Student: How does a binder cover a site where oily helical side chains lie among arginines, a lysine and the polar backbone of loops? The target is an Rrf2 family transcriptional regulator from Candidatus Bipolaricaulota.

Target sequence: MRFSLSSKYAILTLVRLAAAGGGPVTVRDLAADGSIPEPYLAKLVPPLVRAEILSSTRGRGGGIALARPADTISLAEIIRVTEGNAALQECPFDPDPCPGKADCPLSSVWDPLRERVVRFLEQTTLDSLAARVKASAGDASPHLTTETAEAKAVTDDG

Starting minibinder, 91 residues: GKEKKKKKKKEGKEQANRLYKRVKKRKNGEDDDEFDDFNDELMAAFFLLEARRVLNGDDDVDENAVYADVLFALLNDEDFDDLYKDLDKDL

Co-folded model of the target and the binder:
Amino acid sequence: MRFSLSSKYAILTLVRLAAAGGGPVTVRDLAADGSIPEPYLAKLVPPLVRAEILSSTRGRGGGIALARPADTISLAEIIRVTEGNAALQECPFDPDPCPGKADCPLSSVWDPLRERVVRFLEQTTLDSLAARVKASAGDASPHLTTETAEAKAVTDDG
Amino acid sequence: GKEKKKKKKKEGKEQANRLYKRVKKRKNGEDDDEFDDFNDELMAAFFLLEARRVLNGDDDVDENAVYADVLFALLNDEDFDDLYKDLDKDL
Repeated sequence: MRFSLSSKYAILTLVRLAAAGGGPVTVRDLAADGSIPEPYLAKLVPPLVRAEILSSTRGRGGGIALARPADTISLAEIIRVTEGNAALQECPFDPDPCPGKADCPLSSVWDPLRERVVRFLEQTTLDSLAARVKASAGDASPHLTTETAEAKAVTDDG
Repeated sequence: GKEKKKKKKKEGKEQANRLYKRVKKRKNGEDDDEFDDFNDELMAAFFLLEARRVLNGDDDVDENAVYADVLFALLNDEDFDDLYKDLDKDL
């Protein structure tokens, strides 16, 4: 099981895009919050477009948009794009040495957990995640608005 | 039985602690960062959730909602040491 920075930033970007109505927005505007480096975001877009999670439109009024309704895009799809198709089956420990599956002392703990995590990723859509972001917007996303504004008020002399 | 539950809970906590220590080593500058702390933090939290599930036997809990709460905490860069401490509490 693998969740790199690519997965983190892809999920953040897609959840924000879904919560904002699905776009179109520019890569610059998606990166404007500063929570995701623009060059990193630019690298994520092409594979997400190829997987038909995003669409890219050039010209006036163009940008990046969801290619499908948010309720049809699962976290598992996103992880397979960012990490590769085998990522959900990989060992989270990257063991050295690996004793092999038959002798692995972790199998009794890891196999049940992996099954539940895979189910979670497959059953969780962008729509459901966006709904959670919206529900907590006055409460849980201070970095995007409230916490940054409060910190600015203290540090901006006023 | 009771002994089987206790063993599964202990194993889940051990794996969570292994991943937690791996994160601390990177934050202390002991390793070059090939892996993102996000992966190890998320997986450590998920192992603690498995230990809690085994201990509590709570089939009434929406597992997906609990996993989503952990995911959003880490997506929002909430303090992982605080999250880990909360999840490890009462285990």

Tutor: It has to bury nonpolar surface while leaving polar groups with partners or water. Each candidate is compared with the baseline, the best design so far. All structures and binding outcomes here are computational estimates, not measurements.

Student: What does p.Glu50Leu do in the binder's second helix?

Tutor: Computed binding goes down sharply, so the starting design remains the baseline. Glu50 rests against target Leu113 and forms a salt bridge with target Arg116. With leucine, the binder cannot be placed on the target with confidence. Leucine keeps the bulk but has no charge, so losing the ion pair is a likely cause.

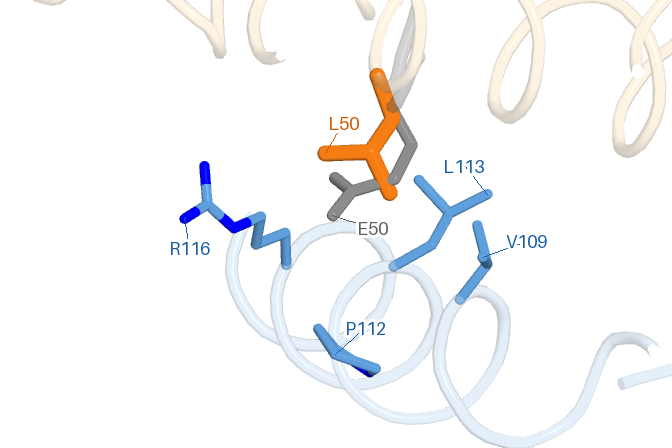
The site of p.Glu50Leu, with the old side chain gray, the new one orange, and target Val109, Pro112, Leu113 and Arg116 blue. In every panel, a dashed line is a polar contact in that particular model; only those that persist from model to model count as bonds in the text.

Student: And p.Phe72Trp, in the third helix?

Tutor: This candidate is predicted to bind more tightly and becomes the baseline. Phenylalanine lies against target Arg132 and Val133; tryptophan keeps both and also reaches Val15. The larger ring plausibly covers more nonpolar surface. Elsewhere, binder Glu11 loses its hydrogen bond to target Ser108.

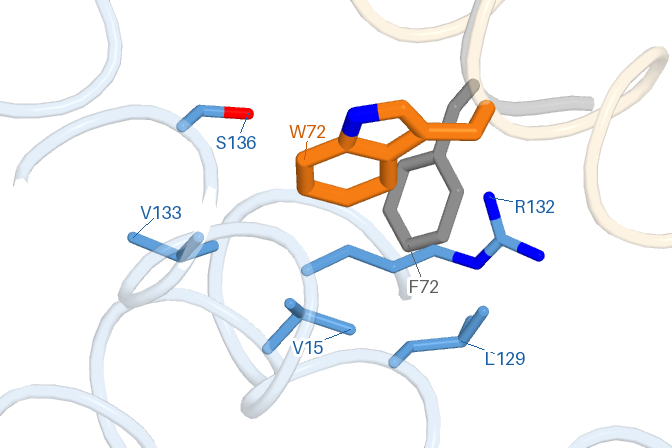
The mutation p.Phe72Trp among target Val15, Leu129, Arg132 and Val133.

Student: How does p.Phe46Met fare in the second helix?

Tutor: The modelled interaction gets weaker, and Phe46 stays. Both side chains touch target Leu113 and Val117, and the binder even gains hydrogen bonds to target backbone elsewhere, so the contacts alone don't explain it. Perhaps a broad, rigid ring fills this space better than a flexible chain.

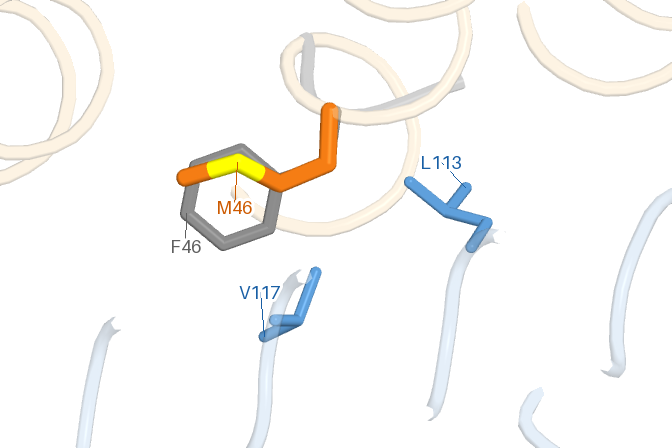
The mutation p.Phe46Met beside target Leu113 and Val117.

Student: What about p.Leu75Ile, swapping isomers in the third helix?

Tutor: It is inferior by the score and is dropped. Either residue meets target Lys8, Ile11 and Leu12, but distant contacts shift: binder Tyr67 gains target Leu113, for example, while binder Leu19 loses target Phe93. Isoleucine branches closer to the backbone and favors helices less, which may alter how the binder sits.

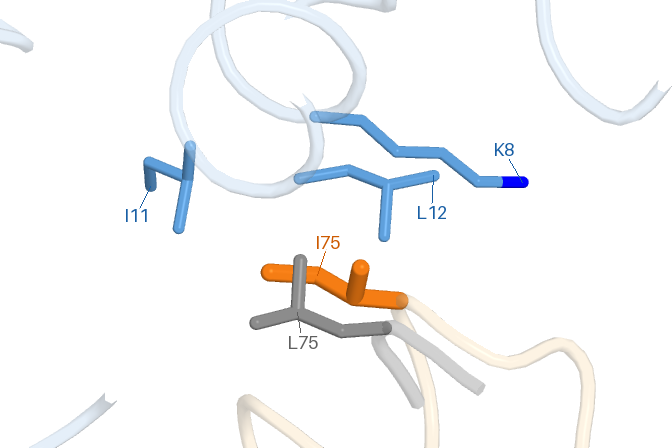
Target Lys8, Ile11 and Leu12 around p.Leu75Ile.

Student: In the first helix, what comes of p.Gln15Tyr?

Tutor: Computed binding is about the same, so the baseline keeps glutamine. Gln15 touches target Phe93 and Leu106, whereas tyrosine touches Phe93 and Val109. The ring seems to trade one hydrophobic neighbor for another without net benefit.

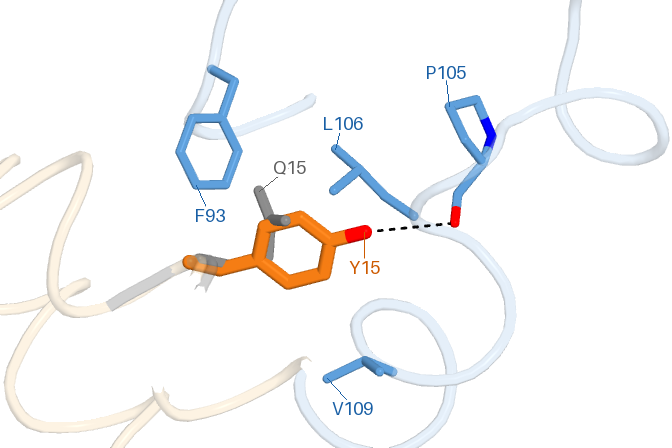
The mutation p.Gln15Tyr near target Phe93, Leu106 and Val109.

Student: What happens with p.Arg22Gln + p.Leu42Val, in the first and second helices?

Tutor: The pair is predicted to bind far more weakly, and neither is kept. Arg22 donates a hydrogen bond to the backbone of target Pro92, while the shorter glutamine finds no lasting partner. Valine, like Leu42, still touches target Phe3. Binder Gln15 and Arg18 also lose target Phe93, and binder Glu11 loses target Val109, suggesting that the first helix pulls away. Neither mutation is tested alone, so the loss cannot be assigned to one.

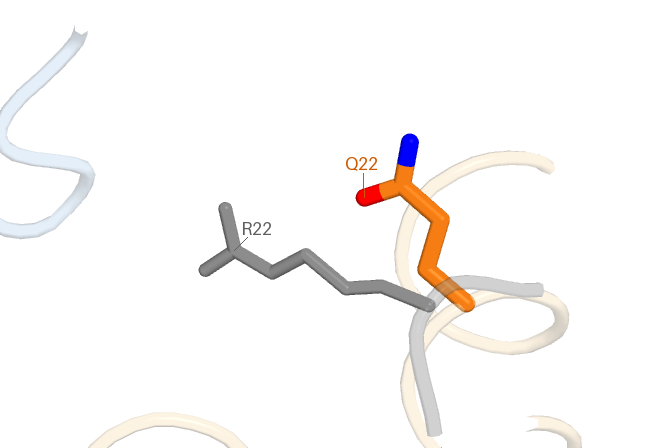
The site of p.Arg22Gln, with the old binder overlaid on the new pose and no target residue near enough to draw.

Student: And p.Arg18Tyr + p.Leu19Phe, both in the first helix?

Tutor: Computed binding goes up, and both join Trp72 in the baseline. Arg18 and Leu19 each lean on target Phe93. Tyr18 keeps that contact and adds a hydrogen bond to the Phe93 backbone, while Phe19 covers target Pro92 as well as Phe93. Aromatic rings sit well against proline and other rings, and tyrosine's hydroxyl suits exposed backbone. That may explain the gain, which belongs to the pair and comes despite binder Arg22 losing its hydrogen bond to Pro92.

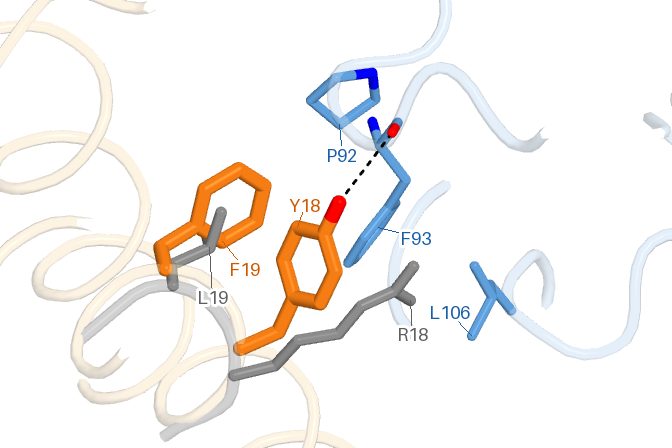
The mutations p.Arg18Tyr + p.Leu19Phe with target Pro92, Phe93 and Leu106.

Student: How about p.Gln15Pro + p.Ala68Gly, in the first and third helices?

Tutor: Together they are predicted to be damaging, so the baseline stands. Gln15 now touches target Phe93, Leu106 and Val109, of which proline keeps only Phe93. Ala68 sits against target Phe120, whereas glycine only grazes Phe120 and Arg132. Both could also unsettle their helices, since proline lacks a backbone hydrogen bond donor and glycine is very flexible.

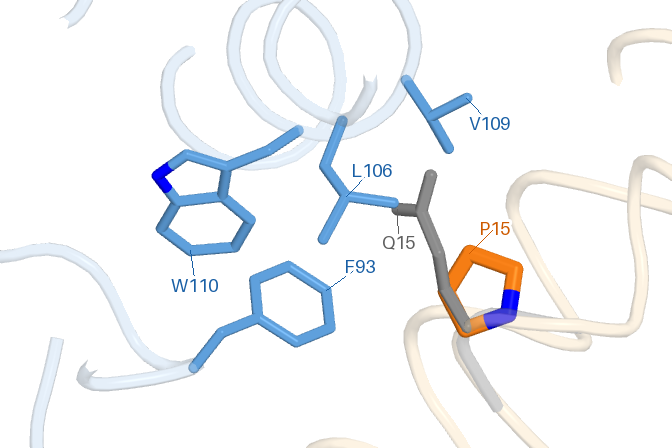
Target Phe93, Leu106, Val109 and Trp110 around p.Gln15Pro.

Student: What does p.Phe35Asp + p.Ala68Gly give?

Tutor: The modelled interaction hardly changes, and neither is adopted. Phe35, in a binder loop, has no stable target contact, and aspartate just brushes target Ser4 and Leu5. Gly68 again only skims target Phe120 and Arg132. Its tolerance here points to proline as the likelier problem in the previous candidate, though neither pair isolates a mutation.

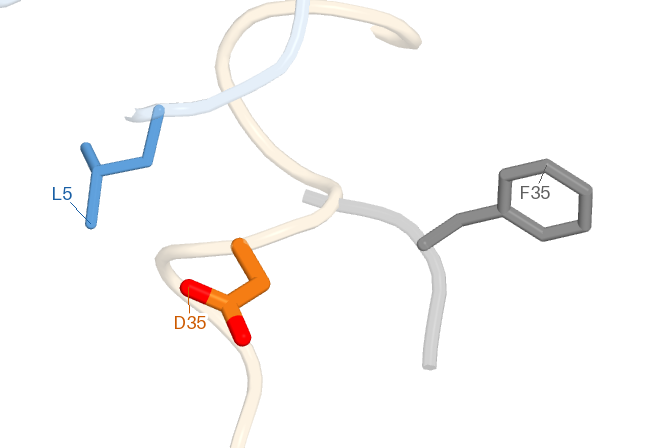
The mutation p.Phe35Asp near target Leu5, with the old binder overlaid on the new pose.

Student: What of p.Leu83His, in the fourth helix?

Tutor: Computed binding goes down, so leucine stays. Neither residue makes a persistent target contact. Elsewhere, binder Tyr67 loses target Val117 and binder Phe35 gains target Asp94, which offers no clear explanation. The more polar histidine might disturb the binder's own packing.

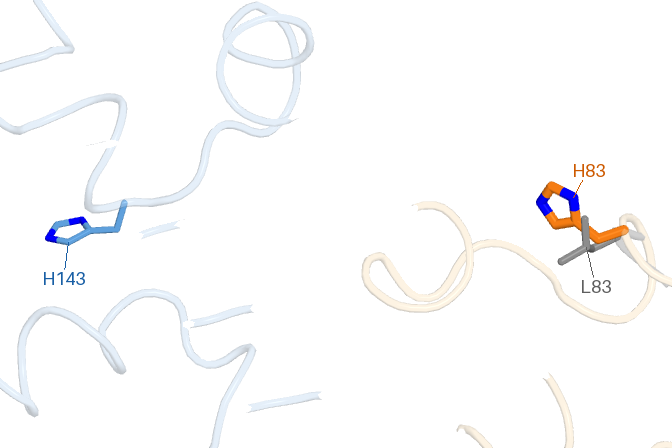
The mutation p.Leu83His with target His143.

Student: How does p.Gly12Leu + p.Asn64Phe compare?

Tutor: It is level by the score and isn't carried forward. In the first helix, Leu12 settles against target Val109, which glycine scarcely reaches. In the third, Asn64 touches target Phe120 and hydrogen bonds to Gln123; phenylalanine gives up that bond and lies against Arg119, Phe120 and Gln123. The added nonpolar contact may simply offset what is lost.

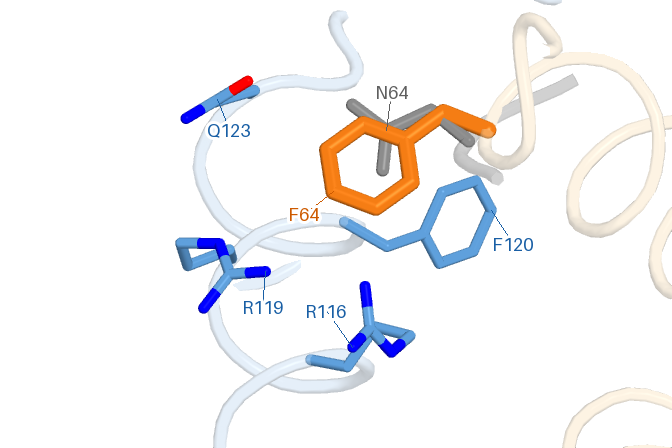
Target Arg116, Arg119, Phe120 and Gln123 around p.Asn64Phe.

Student: And p.Asp36Ser + p.Leu55Met?

Tutor: These are predicted to be tolerated, with no gain to change the baseline. Asp36, in a loop, makes only glancing contact with target Ser4, while serine hydrogen bonds to the backbone of target Phe3. Position 55, in the second helix, has no consistent target partner with either side chain. An exposed hydrogen bond competes with water, which may be why the new one adds so little.

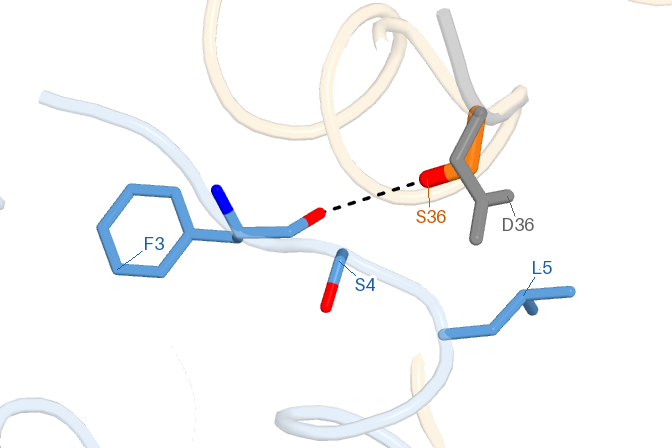
The mutation p.Asp36Ser beside target Phe3, Ser4 and Leu5.

Student: What does p.Asp60Glu do?

Tutor: Computed binding holds steady, and Asp60 remains. This loop position keeps its negative charge and gains a methylene group, but neither version engages the target in a lasting way.

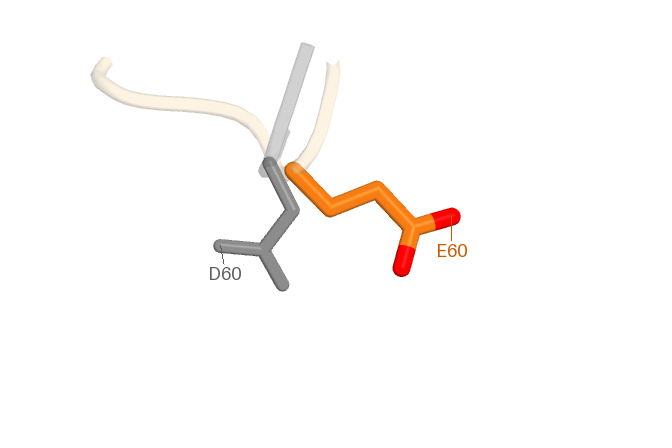
The site of p.Asp60Glu, with no target residue close enough to show.

Student: What if they are combined as p.Asp36Ser + p.Asp60Glu?

Tutor: The candidate is predicted to bind about as tightly as the baseline, which stays. Ser36 again bonds to the backbone of target Phe3, and Glu60 still has no target partner. Other contacts come and go, with binder Arg22 regaining its bond to target Pro92 and binder Phe46 losing target Phe3, but nothing suggests the mutations cooperate.

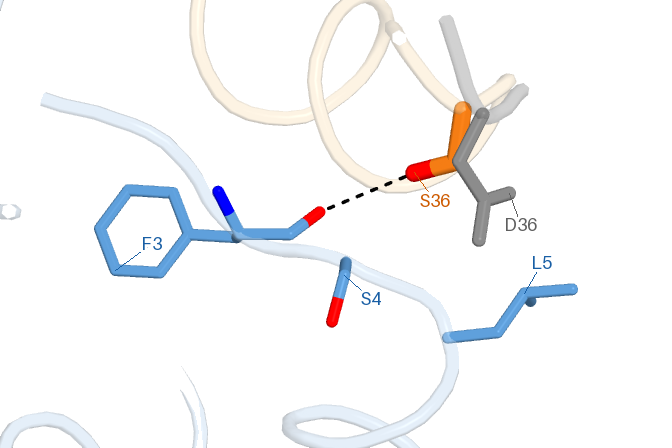
Target Phe3, Ser4 and Leu5 around p.Asp36Ser.

Student: Back in the third helix, how does p.Tyr67Met fare?

Tutor: The modelled interaction is about as strong, and tyrosine is retained. Tyr67 spans target Leu113, Arg116, Val117 and Phe120, and methionine keeps all but Leu113. A flexible hydrophobic chain apparently suffices here, unlike at binder position 46.

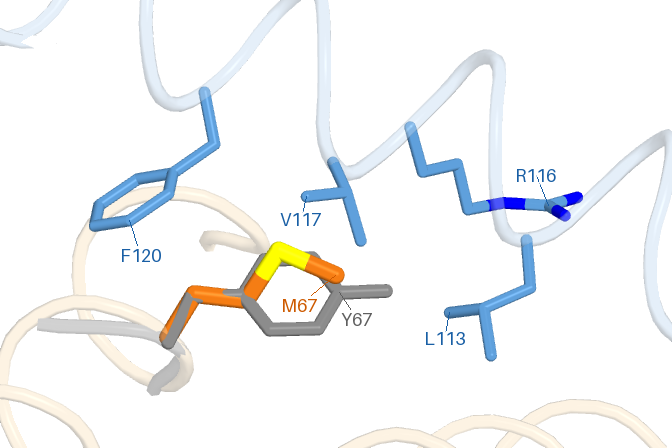
The mutation p.Tyr67Met against target Leu113, Arg116, Val117 and Phe120.

Student: What about the reversal, p.Trp72Phe?

Tutor: It is roughly equal by the score, so Trp72 stays. Phenylalanine now reaches target Val15, Arg132 and Val133, as tryptophan does, plus Leu129. The earlier advantage of tryptophan doesn't recur in this background, perhaps because the smaller ring now covers the same patch. Ring size alone is therefore a poor guide.

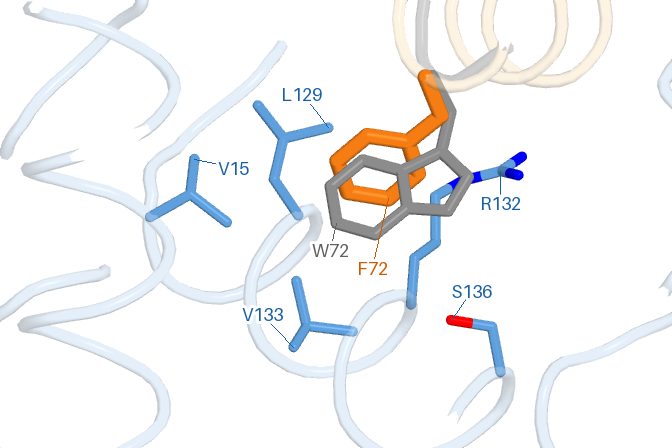
The mutation p.Trp72Phe among target Val15, Leu129, Arg132 and Val133.

Student: What follows from p.Asp36Ser + p.Glu78Asp, both in loops?

Tutor: Computed binding barely moves, and the baseline is unchanged. Ser36 makes its bond to the backbone of target Phe3, while shortening Glu78 removes its contact with target Ser141. Given the other Ser36 candidates, both contacts probably count for little.

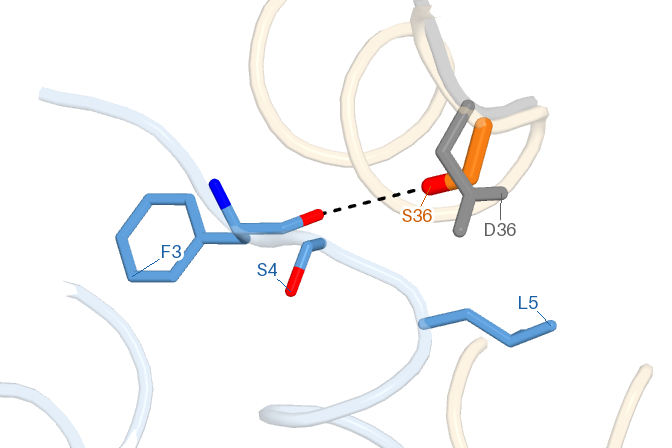
The site of p.Asp36Ser with target Phe3, Ser4 and Leu5.

Student: And p.Phe35Asp + p.Asn64Leu?

Tutor: The pair is predicted to be tolerated but no better, so it isn't kept. Asp35 rests against target Leu5, where Phe35 has no firm contact. Leu64 touches target Phe120 and Gln123 without asparagine's hydrogen bond, and binder Asp58 gains a salt bridge to target Arg116. As with Phe64, the bond to Gln123 appears replaceable.

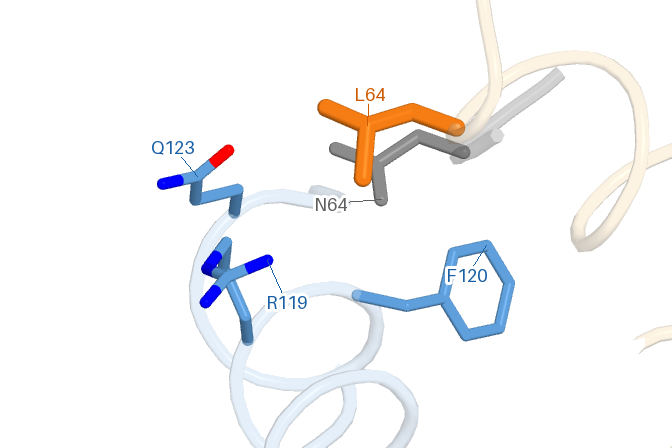
The mutation p.Asn64Leu near target Arg119, Phe120 and Gln123.

Student: Which design comes out best overall?

Tutor: The one carrying p.Arg18Tyr + p.Leu19Phe + p.Phe72Trp. It is predicted to bind far more tightly than the start, and its interface is modelled with confidence.

Its sequence: GKEKKKKKKKEGKEQANYFYKRVKKRKNGEDDDEFDDFNDELMAAFFLLEARRVLNGDDDVDENAVYADVLWALLNDEDFDDLYKDLDKDL

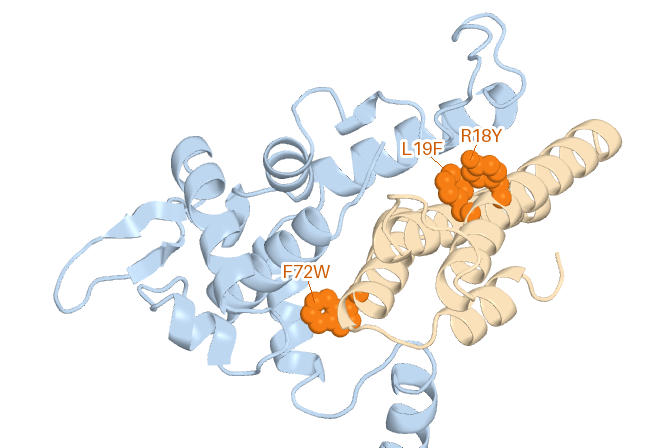
The whole final complex, with the target pale blue, the binder pale orange and the side chains that differ from the start as orange spheres.

Student: So what does this target want from a binder?

Tutor: The predictions favor a hydrophobic center with acidic partners for the target's basic residues. Binder Met43, Phe46 and Phe47 together cover target Phe3, Trp110, Leu113 and Val117, while binder Asn39 pairs with the backbone of Phe3. Binder Glu50, Asp69 and Asp77 meet target Arg116, Arg132 and Lys8 respectively, though only Glu50 is probed by mutation.

They also favor Tyr18 with Phe19 against the target's Pro92 and Phe93 loop, phenylalanine at binder position 46, leucine at 75, either tested aromatic at 72, and tyrosine or methionine at 67. The changes at binder positions 35, 36, 60, 64 and 78 offer no evident gain.

The predictions argue against replacing Glu50 with a hydrophobe, and against methionine at 46, isoleucine at 75, histidine at 83, the pairing of Gln22 with Val42 and, probably, proline within the binder's first helix.